Researcher: The target is the septum site-determining protein MinC from a Syntrophomonadaceae bacterium.

Target sequence: MTLALPPTSRTTRERDAEGSDIIVKRTLRSGQKIIHDGSIVILGDVHESAEVIASKDIIVLGRLEGVVHAGCFGDLSSIVLALRLMPRQVRIADKISRPPSDSPPNENPEMAYVEDGSIYVREYRVPRSSRKRASN

Starting minibinder: GDEDDEEDDDVEFDPNNLSNETVVRYFRRMKRILRGMRREAEAEGPSEAVAIAIVERGIRLLSRLKRRVRAQ

The two are predicted to dock like this:
């Protein structure tokens, strides 16, 4: 049971996230679940049947295909960011988005966030998607 | 650019090599992505204030975690 974390201070916007955040250095596979009171940064993928629940932000340096819930205690300022954002479901606070299963693949990083009571997704179009090849 | 912009960060994911140096490079890549989003939102004007604040929160998070990884 994770008790509701009292606000760290009256200056939460200015000093939030100061030390409870975790780094998960692995892929989450089917049936794995992480619940954390803080932000979660995952170095790996989140598979389709995996679940990530955080009281603040969720950042995935990989493919996010599972179910994620950022801001689970009601923090509407939380984000979900992934190198490939292909979730089965995204929740931020009390907002829910379930992308259509036939959505075309997107190879650009995307960030989900709440604005005006709805979840929006912003894409970063990588302007330099190719690297120079070394010539031998 | 700034100190970490657009260095060659074409790092292949290696589940057996999550050294602190590799993790720092991954965080640098994600921070670069967030800075790009911030630049686009800033160019679009004051209607994007929410997006800018949220991106800056993400940048601060990654900066703190990068420092923690380096201290290990």
């Amino acid at each position: 049971m994770t008790l509701a974390l009292p606000p760290t201070s009256r200056t939460t916007r200015e000093r939030d996230a100061e030390g409870s955040d975790i780094i998960v250095k692995r892929t989450l596979r089917s049936g794995q679940k992480i619940i954390h009171d803080g932000s979660i940064v995952i170095l790996g993928d989140v598979h389709e049947s995996a679940e990530v629940i955080a009281s603040k932000d969720i950042i995935v340096l990989g493919r996010l295909e599972g179910v994620v819930h950022a801001g689970c205690f009601g923090d509407l300022s939380s984000i979900v960011l992934a190198l490939r954002l292909m979730p089965r479901q995204v929740r931020i606070a009390d907002k829910i988005s379930r992308p259509p299963s036939d959505s075309p693949p997107n190879e650009n990083p995307e960030m989900a966030y709440v604005e005006d009571g709805s979840i929006y997704v912003r894409e970063y179009r990588v302007p330099r998607s190719s690297r120079k090849r070394a010539s031998n | 650019g700034d100190e970490d912009d657009e260095e060659d960060d074409d790092v292949e994911f290696d589940p057996n090599n999550l050294s602190n140096e590799t993790v720092v490079r991954y965080f640098r890549r994600m921070k670069r992505i967030l800075r790009g989003m911030r630049r686009e939102a800033e160019a679009e004007g004051p209607s994007e204030a929410v997006a800018i604040a949220i991106v800056e929160r993400g940048i601060r998070l990654l900066s703190r975690l990068k420092r923690r990884v380096r201290a290990q």

Modeller: All the structures and binding outcomes here are computed predictions rather than measurements.

Researcher: What does R to F at binder position 57 do? The arginine forms salt bridges with target D57 and D75, rests against S77 and hydrogen-bonds to S78.

Modeller: The calculation strongly disfavors it. Phenylalanine only grazes target S77, and an uncharged ring probably cannot satisfy this acidic, polar patch.

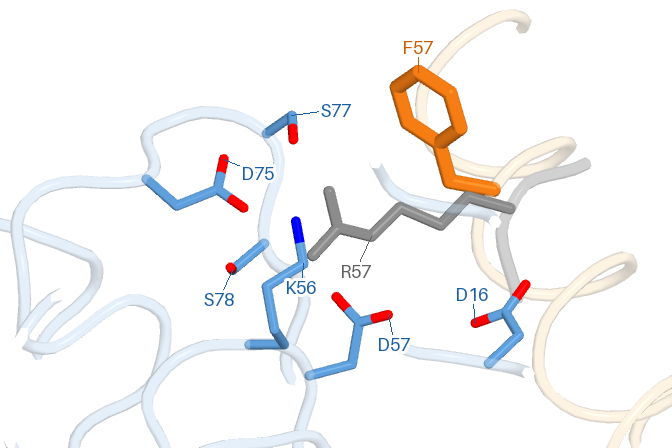
R to F at position 57 near target D57, D75, S77 and S78, with the old side chain gray, the new one orange and target residues blue. Only one of the repeated predictions is pictured each time, with dashes for its possible hydrogen bonds; the description keeps to bonds found in a majority of the models.

Researcher: And F to I at position 27, in the first helix, where the ring lies against target I23 and V41?

Modeller: That variant is strongly favored and becomes the current lead. Isoleucine only brushes target I23, but binder Y26 gains contact with target L43, and binder L65 with target D21. The smaller side chain may let the surrounding residues settle closer.

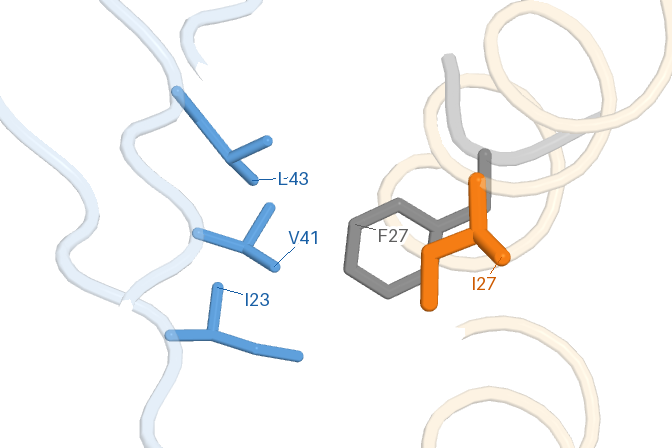
F to I at position 27, with target I23, V41 and L43.

Researcher: In that lead, binder R68 hydrogen-bonds to the backbone of target G19 and D21. What about R to K at position 68?

Modeller: It is disfavored. Lysine keeps the charge but hardly reaches either residue, suggesting that arginine's length and hydrogen-bonding geometry matter.

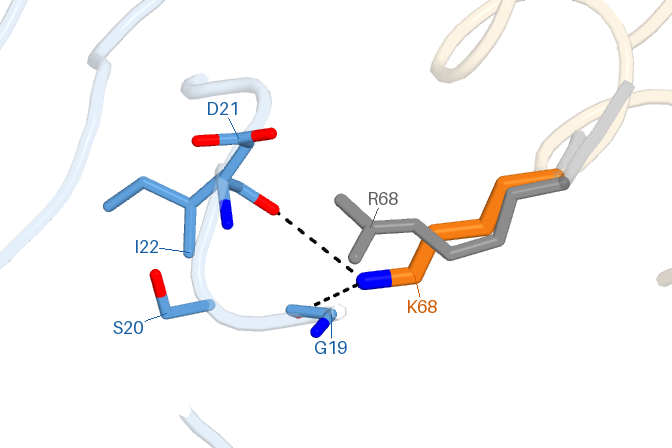
R to K at position 68, with target G19 and D21.

Researcher: How does M to Y at position 30 fare? The methionine nestles among target I59, L61, L81 and L83.

Modeller: It is heavily disfavored. Tyrosine keeps those contacts and adds hydrogen bonds to the backbone of target V60, L81 and A82, although binder R29, M37 and A51 each lose a contact. The contacts don't clearly explain this; perhaps the hydrophobic site suits a flexible chain better than a rigid ring.

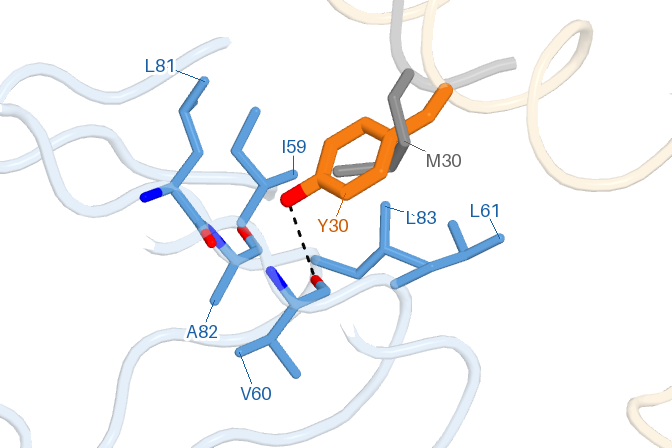
M to Y at position 30, among target I59, L61, L81 and L83.

Researcher: Take E to Y at position 40 with R to F at position 64. The glutamate skims target E123, Y124 and R125, while the arginine forms a salt bridge with target D21.

Modeller: The pair is strongly disfavored, and the binder cannot be placed reliably. Losing the salt bridge could contribute, but the edits cannot be separated.

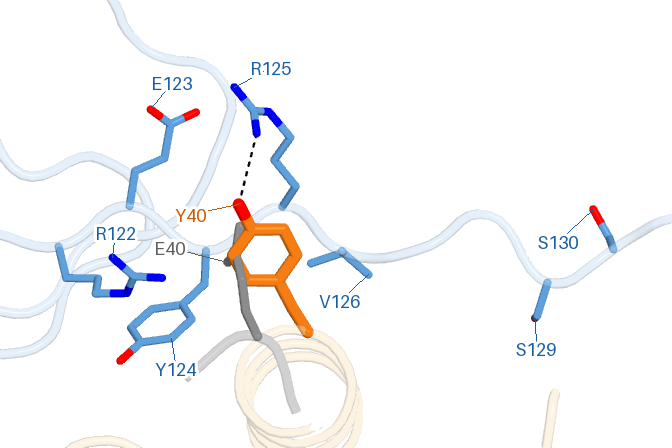
E to Y at position 40, near target E123, Y124 and R125.

Researcher: What of R to M at position 32, which has no lasting contact with the target?

Modeller: The calculation is essentially indifferent. Methionine makes no lasting contact either, which probably explains it.

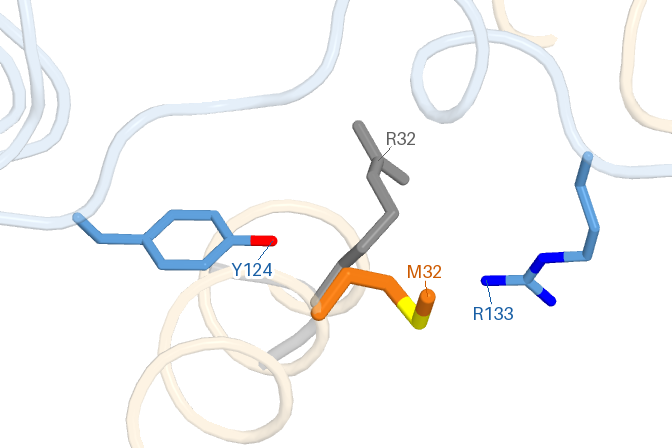
R to M at position 32, with target Y124 and R133.

Researcher: Suppose R to E at position 29 comes with R to N at position 68. Binder R29 leans on target L83, and R68 bonds to the target backbone.

Modeller: This is strongly disfavored. Neither replacement stays in touch with the target, and binder F13 loses target L43 and G44. The missing backbone bonds plausibly hurt, though either edit could contribute.

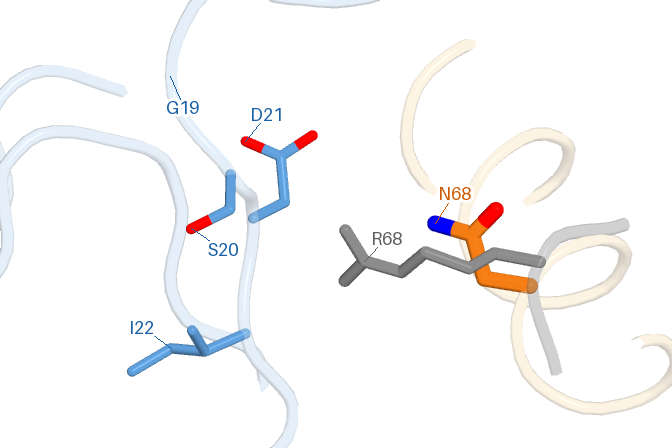
R to N at position 68, with target G19 and D21.

Researcher: And R to E at position 39, where the arginine just brushes target Y124?

Modeller: It comes out about level with the current lead. Glutamate finds no stable partner, so charge here seems unimportant.

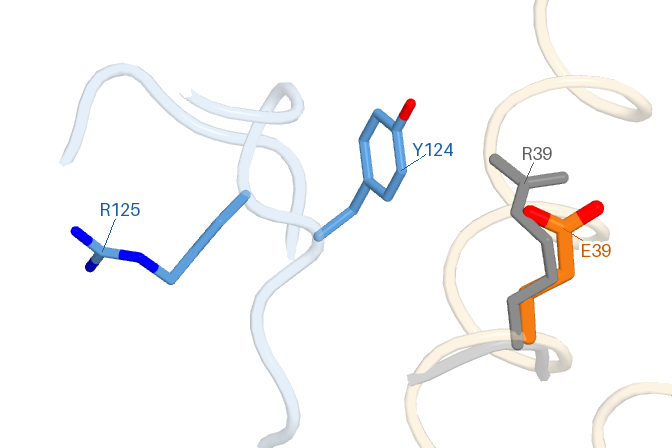
R to E at position 39, with target Y124 and R125.

Researcher: Binder I33 sits against target P109 and Y124. What happens with I to F at position 33?

Modeller: The calculation disfavors it by a wide margin. The ring adds target L83 and V126, but binder Y26 loses target L43 and L61, and binder R29 loses target L83. The extra bulk may disturb neighboring packing.

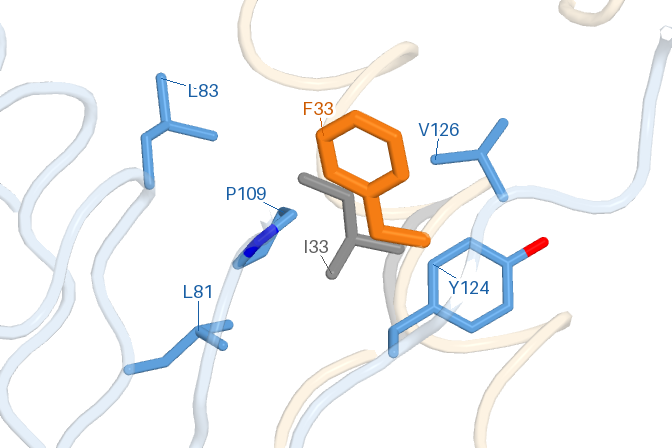
I to F at position 33, among target L83, P109, Y124 and V126.

Researcher: What about L to G at position 34, whose leucine meets target L81?

Modeller: It is strongly disfavored. That contact disappears, the binder shifts, and its Y26, R29 and M37 lose contacts too. Glycine probably leaves a cavity and may loosen the helix.

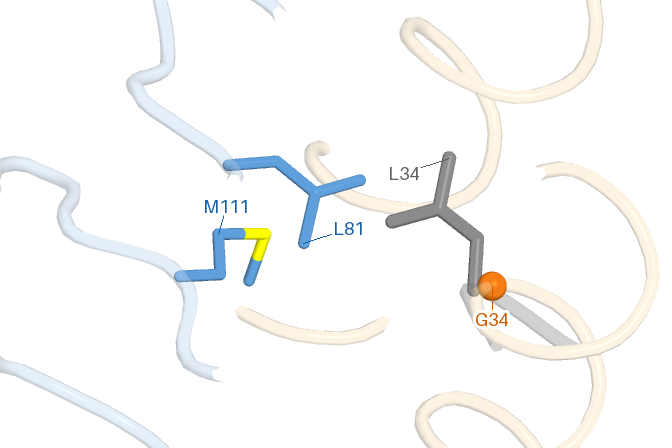
L to G at position 34, with target L81 and M111.

Researcher: Consider R to L at position 39 plus R to A at position 68. The first arginine grazes target Y124, and the second bonds to the backbone of target G19 and D21.

Modeller: The calculation strongly disfavors the combination. Neither new residue holds a contact. Losing the backbone bonds is a plausible cause, given the lysine result, but alanine's effect is not isolated.

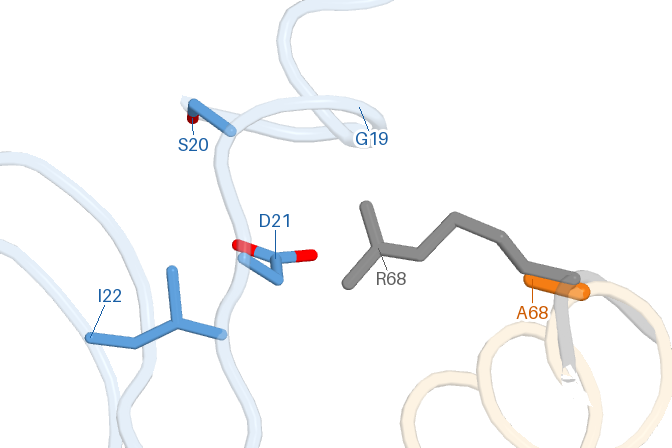
R to A at position 68, with target G19 and D21.

Researcher: How about R to W at position 29, where the arginine touches target L83?

Modeller: The prediction hardly moves. Tryptophan reaches target L61 as well as L83, but extra packing here apparently brings no net benefit.

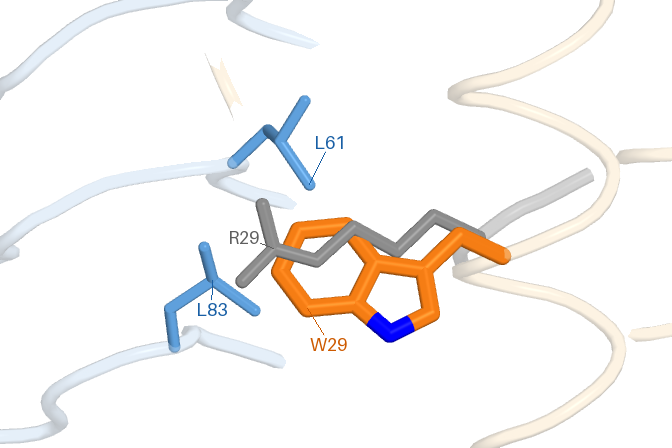
R to W at position 29, with target L61 and L83.

Researcher: And G to S at position 36? The glycine lies just within reach of target Y124.

Modeller: That is disfavored. Serine presses against the tyrosine, so it may crowd a spot that accommodates glycine more easily.

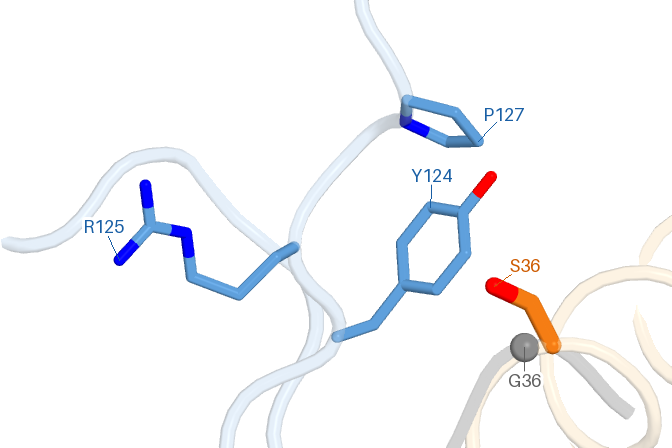
G to S at position 36, with target Y124, R125 and P127.

Researcher: What does R to H at position 39 do, given the arginine's glancing contact with target Y124?

Modeller: It is neither favored nor disfavored. Histidine has no lasting contact, again suggesting a tolerant position. Binder I54 loses target M111 and binder L65 loses target D21, at no evident cost.

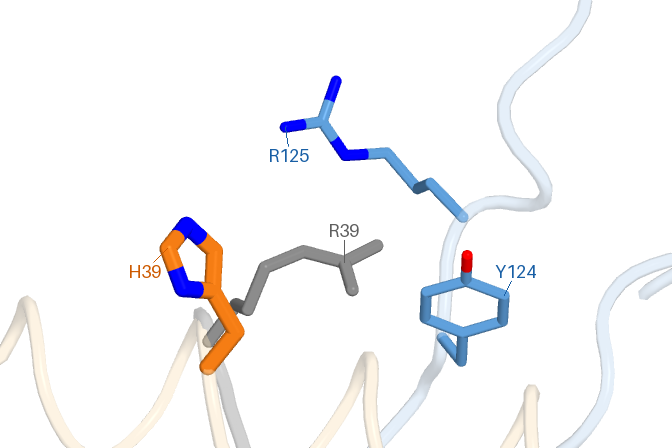
R to H at position 39, with target Y124 and R125.

Researcher: Take E to D at position 48 with L to K at position 62. The loop glutamate forms a salt bridge with target R122 and lies near the like-charged E115. The leucine, in the second helix, contacts target I59.

Modeller: Together they are heavily disfavored, and no dependable binding arrangement emerges. Lysine may put charge against a hydrophobic surface, or the shorter aspartate may weaken the salt bridge.

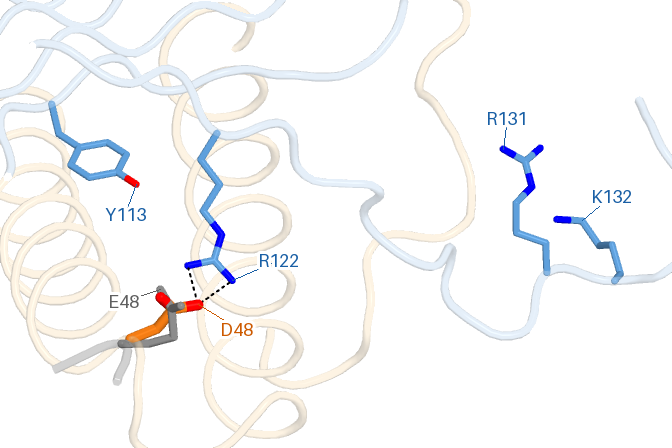
E to D at position 48, with target Y113 and R122.

Researcher: What about E to L at position 3 with A to Y at position 51? The glutamate, in a loop, has no regular target partner, and the alanine touches target Y113.

Modeller: The calculation favors this variant, so both edits join I27 in the current lead. Binder L3 stays unengaged, while Y51 spreads across target M111, Y113 and R122, though binder M37, V50 and I54 each lose a contact. The ring's broader coverage could explain the gain, but neither edit is seen alone.

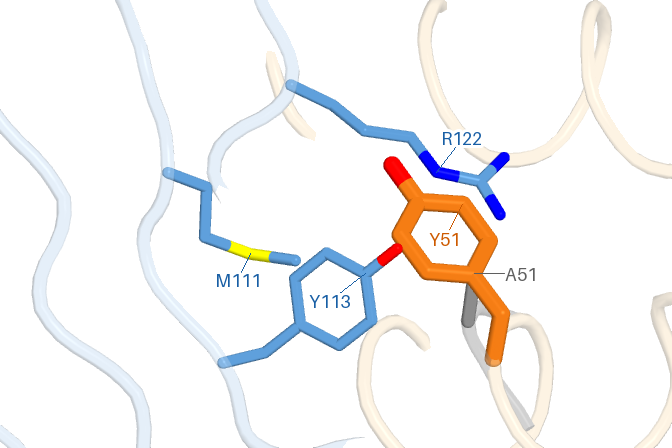
A to Y at position 51, with target M111, Y113 and R122.

Researcher: And P to E at position 15, a loop residue with no persistent target contact?

Modeller: It roughly ties with the current lead and is not kept. Glutamate forms a salt bridge with the target's R29, perhaps too exposed to water to add much.

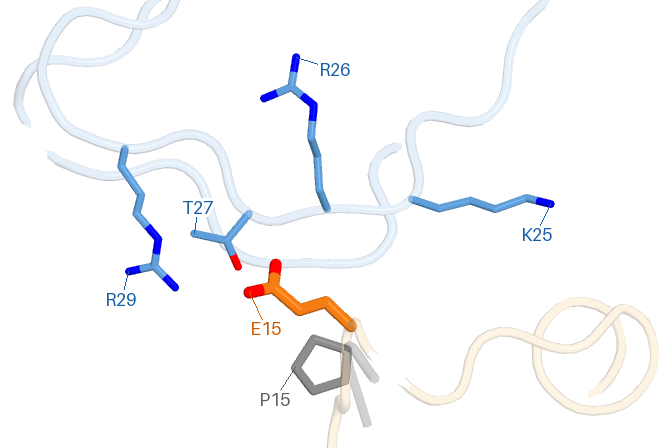
P to E at position 15, with target K25, R26, T27 and R29.

Researcher: How do F to Y at position 13 and R to P at position 64 fare together? The loop phenylalanine covers target L43 and G44, and the arginine pairs with target D21.

Modeller: They are strongly disfavored. Tyrosine keeps target G44 but trades L43 for G62, and proline loses the salt bridge. Proline may also distort the second helix, though each edit's share is unknown.

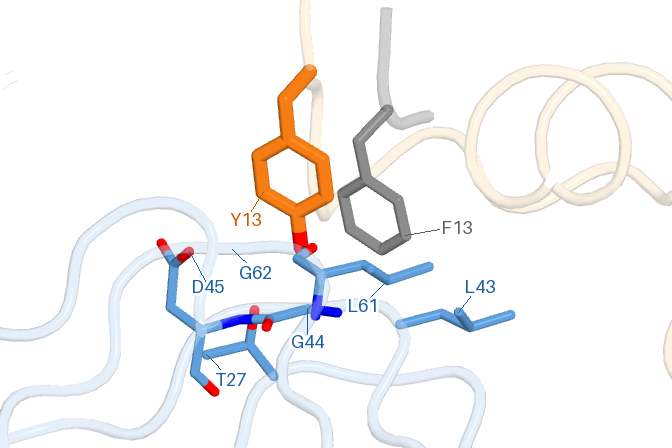
F to Y at position 13, with target L43, G44 and G62.

Researcher: What about R to Q at position 57 with R to H at position 68? Binder R57 engages target D57, D75, S77 and S78, while R68 now bonds to the backbone of target D21.

Modeller: The calculation disfavors the pair. Glutamine hydrogen-bonds to target D57 and S77 without the salt bridges, and histidine moves to target E18, touching it and bonding to its backbone. These polar substitutes seem to replace the arginines only partly.

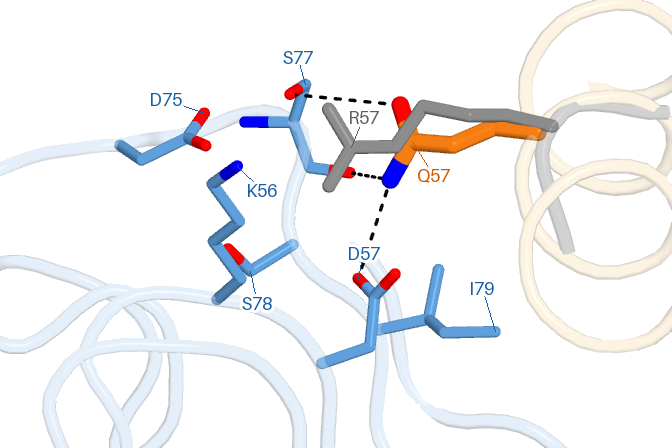
R to Q at position 57, with target D57, D75, S77 and S78.

Researcher: Which design comes out best overall?

Modeller: The one carrying E to L at position 3, F to I at position 27 and A to Y at position 51. It is strongly favored over the start, and its interface is predicted with confidence.

Final sequence: GDLDDEEDDDVEFDPNNLSNETVVRYIRRMKRILRGMRREAEAEGPSEAVYIAIVERGIRLLSRLKRRVRAQ

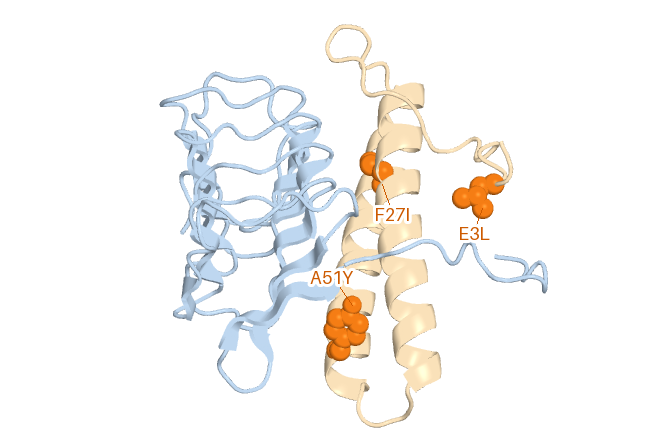
The final complex, with the target pale blue, the binder pale orange and side chains that differ from the start as orange spheres.

Researcher: So what does this target want from a binder?

Modeller: The predictions favor closely fitted hydrophobic side chains along the target's strands and adjoining loops. Binder M30 and L34 cover the patch around target L81, I33 meets target P109 and Y124, and L62 meets target I59. Fit appears to matter more than bulk: isoleucine is preferred to phenylalanine at positions 27 and 33, methionine to tyrosine at 30, and glycine to serine at 36, yet leucine to glycine at 34. Tyrosine at 51, over target M111, Y113 and R122, is favored at least alongside leucine at 3.

Around that core, the predictions favor arginine at binder position 57, facing target D57 and D75, and at 68, reaching the backbone of target D21. They also support keeping binder F13, E40, E48, L62 and R64, though only through paired edits. Single edits at binder positions 15, 29, 32 and 39 make little difference. For predicted binding, avoid crowding or hollowing out the core, replacing the arginines that face the acidic patches, or assuming that added contacts mean a better design.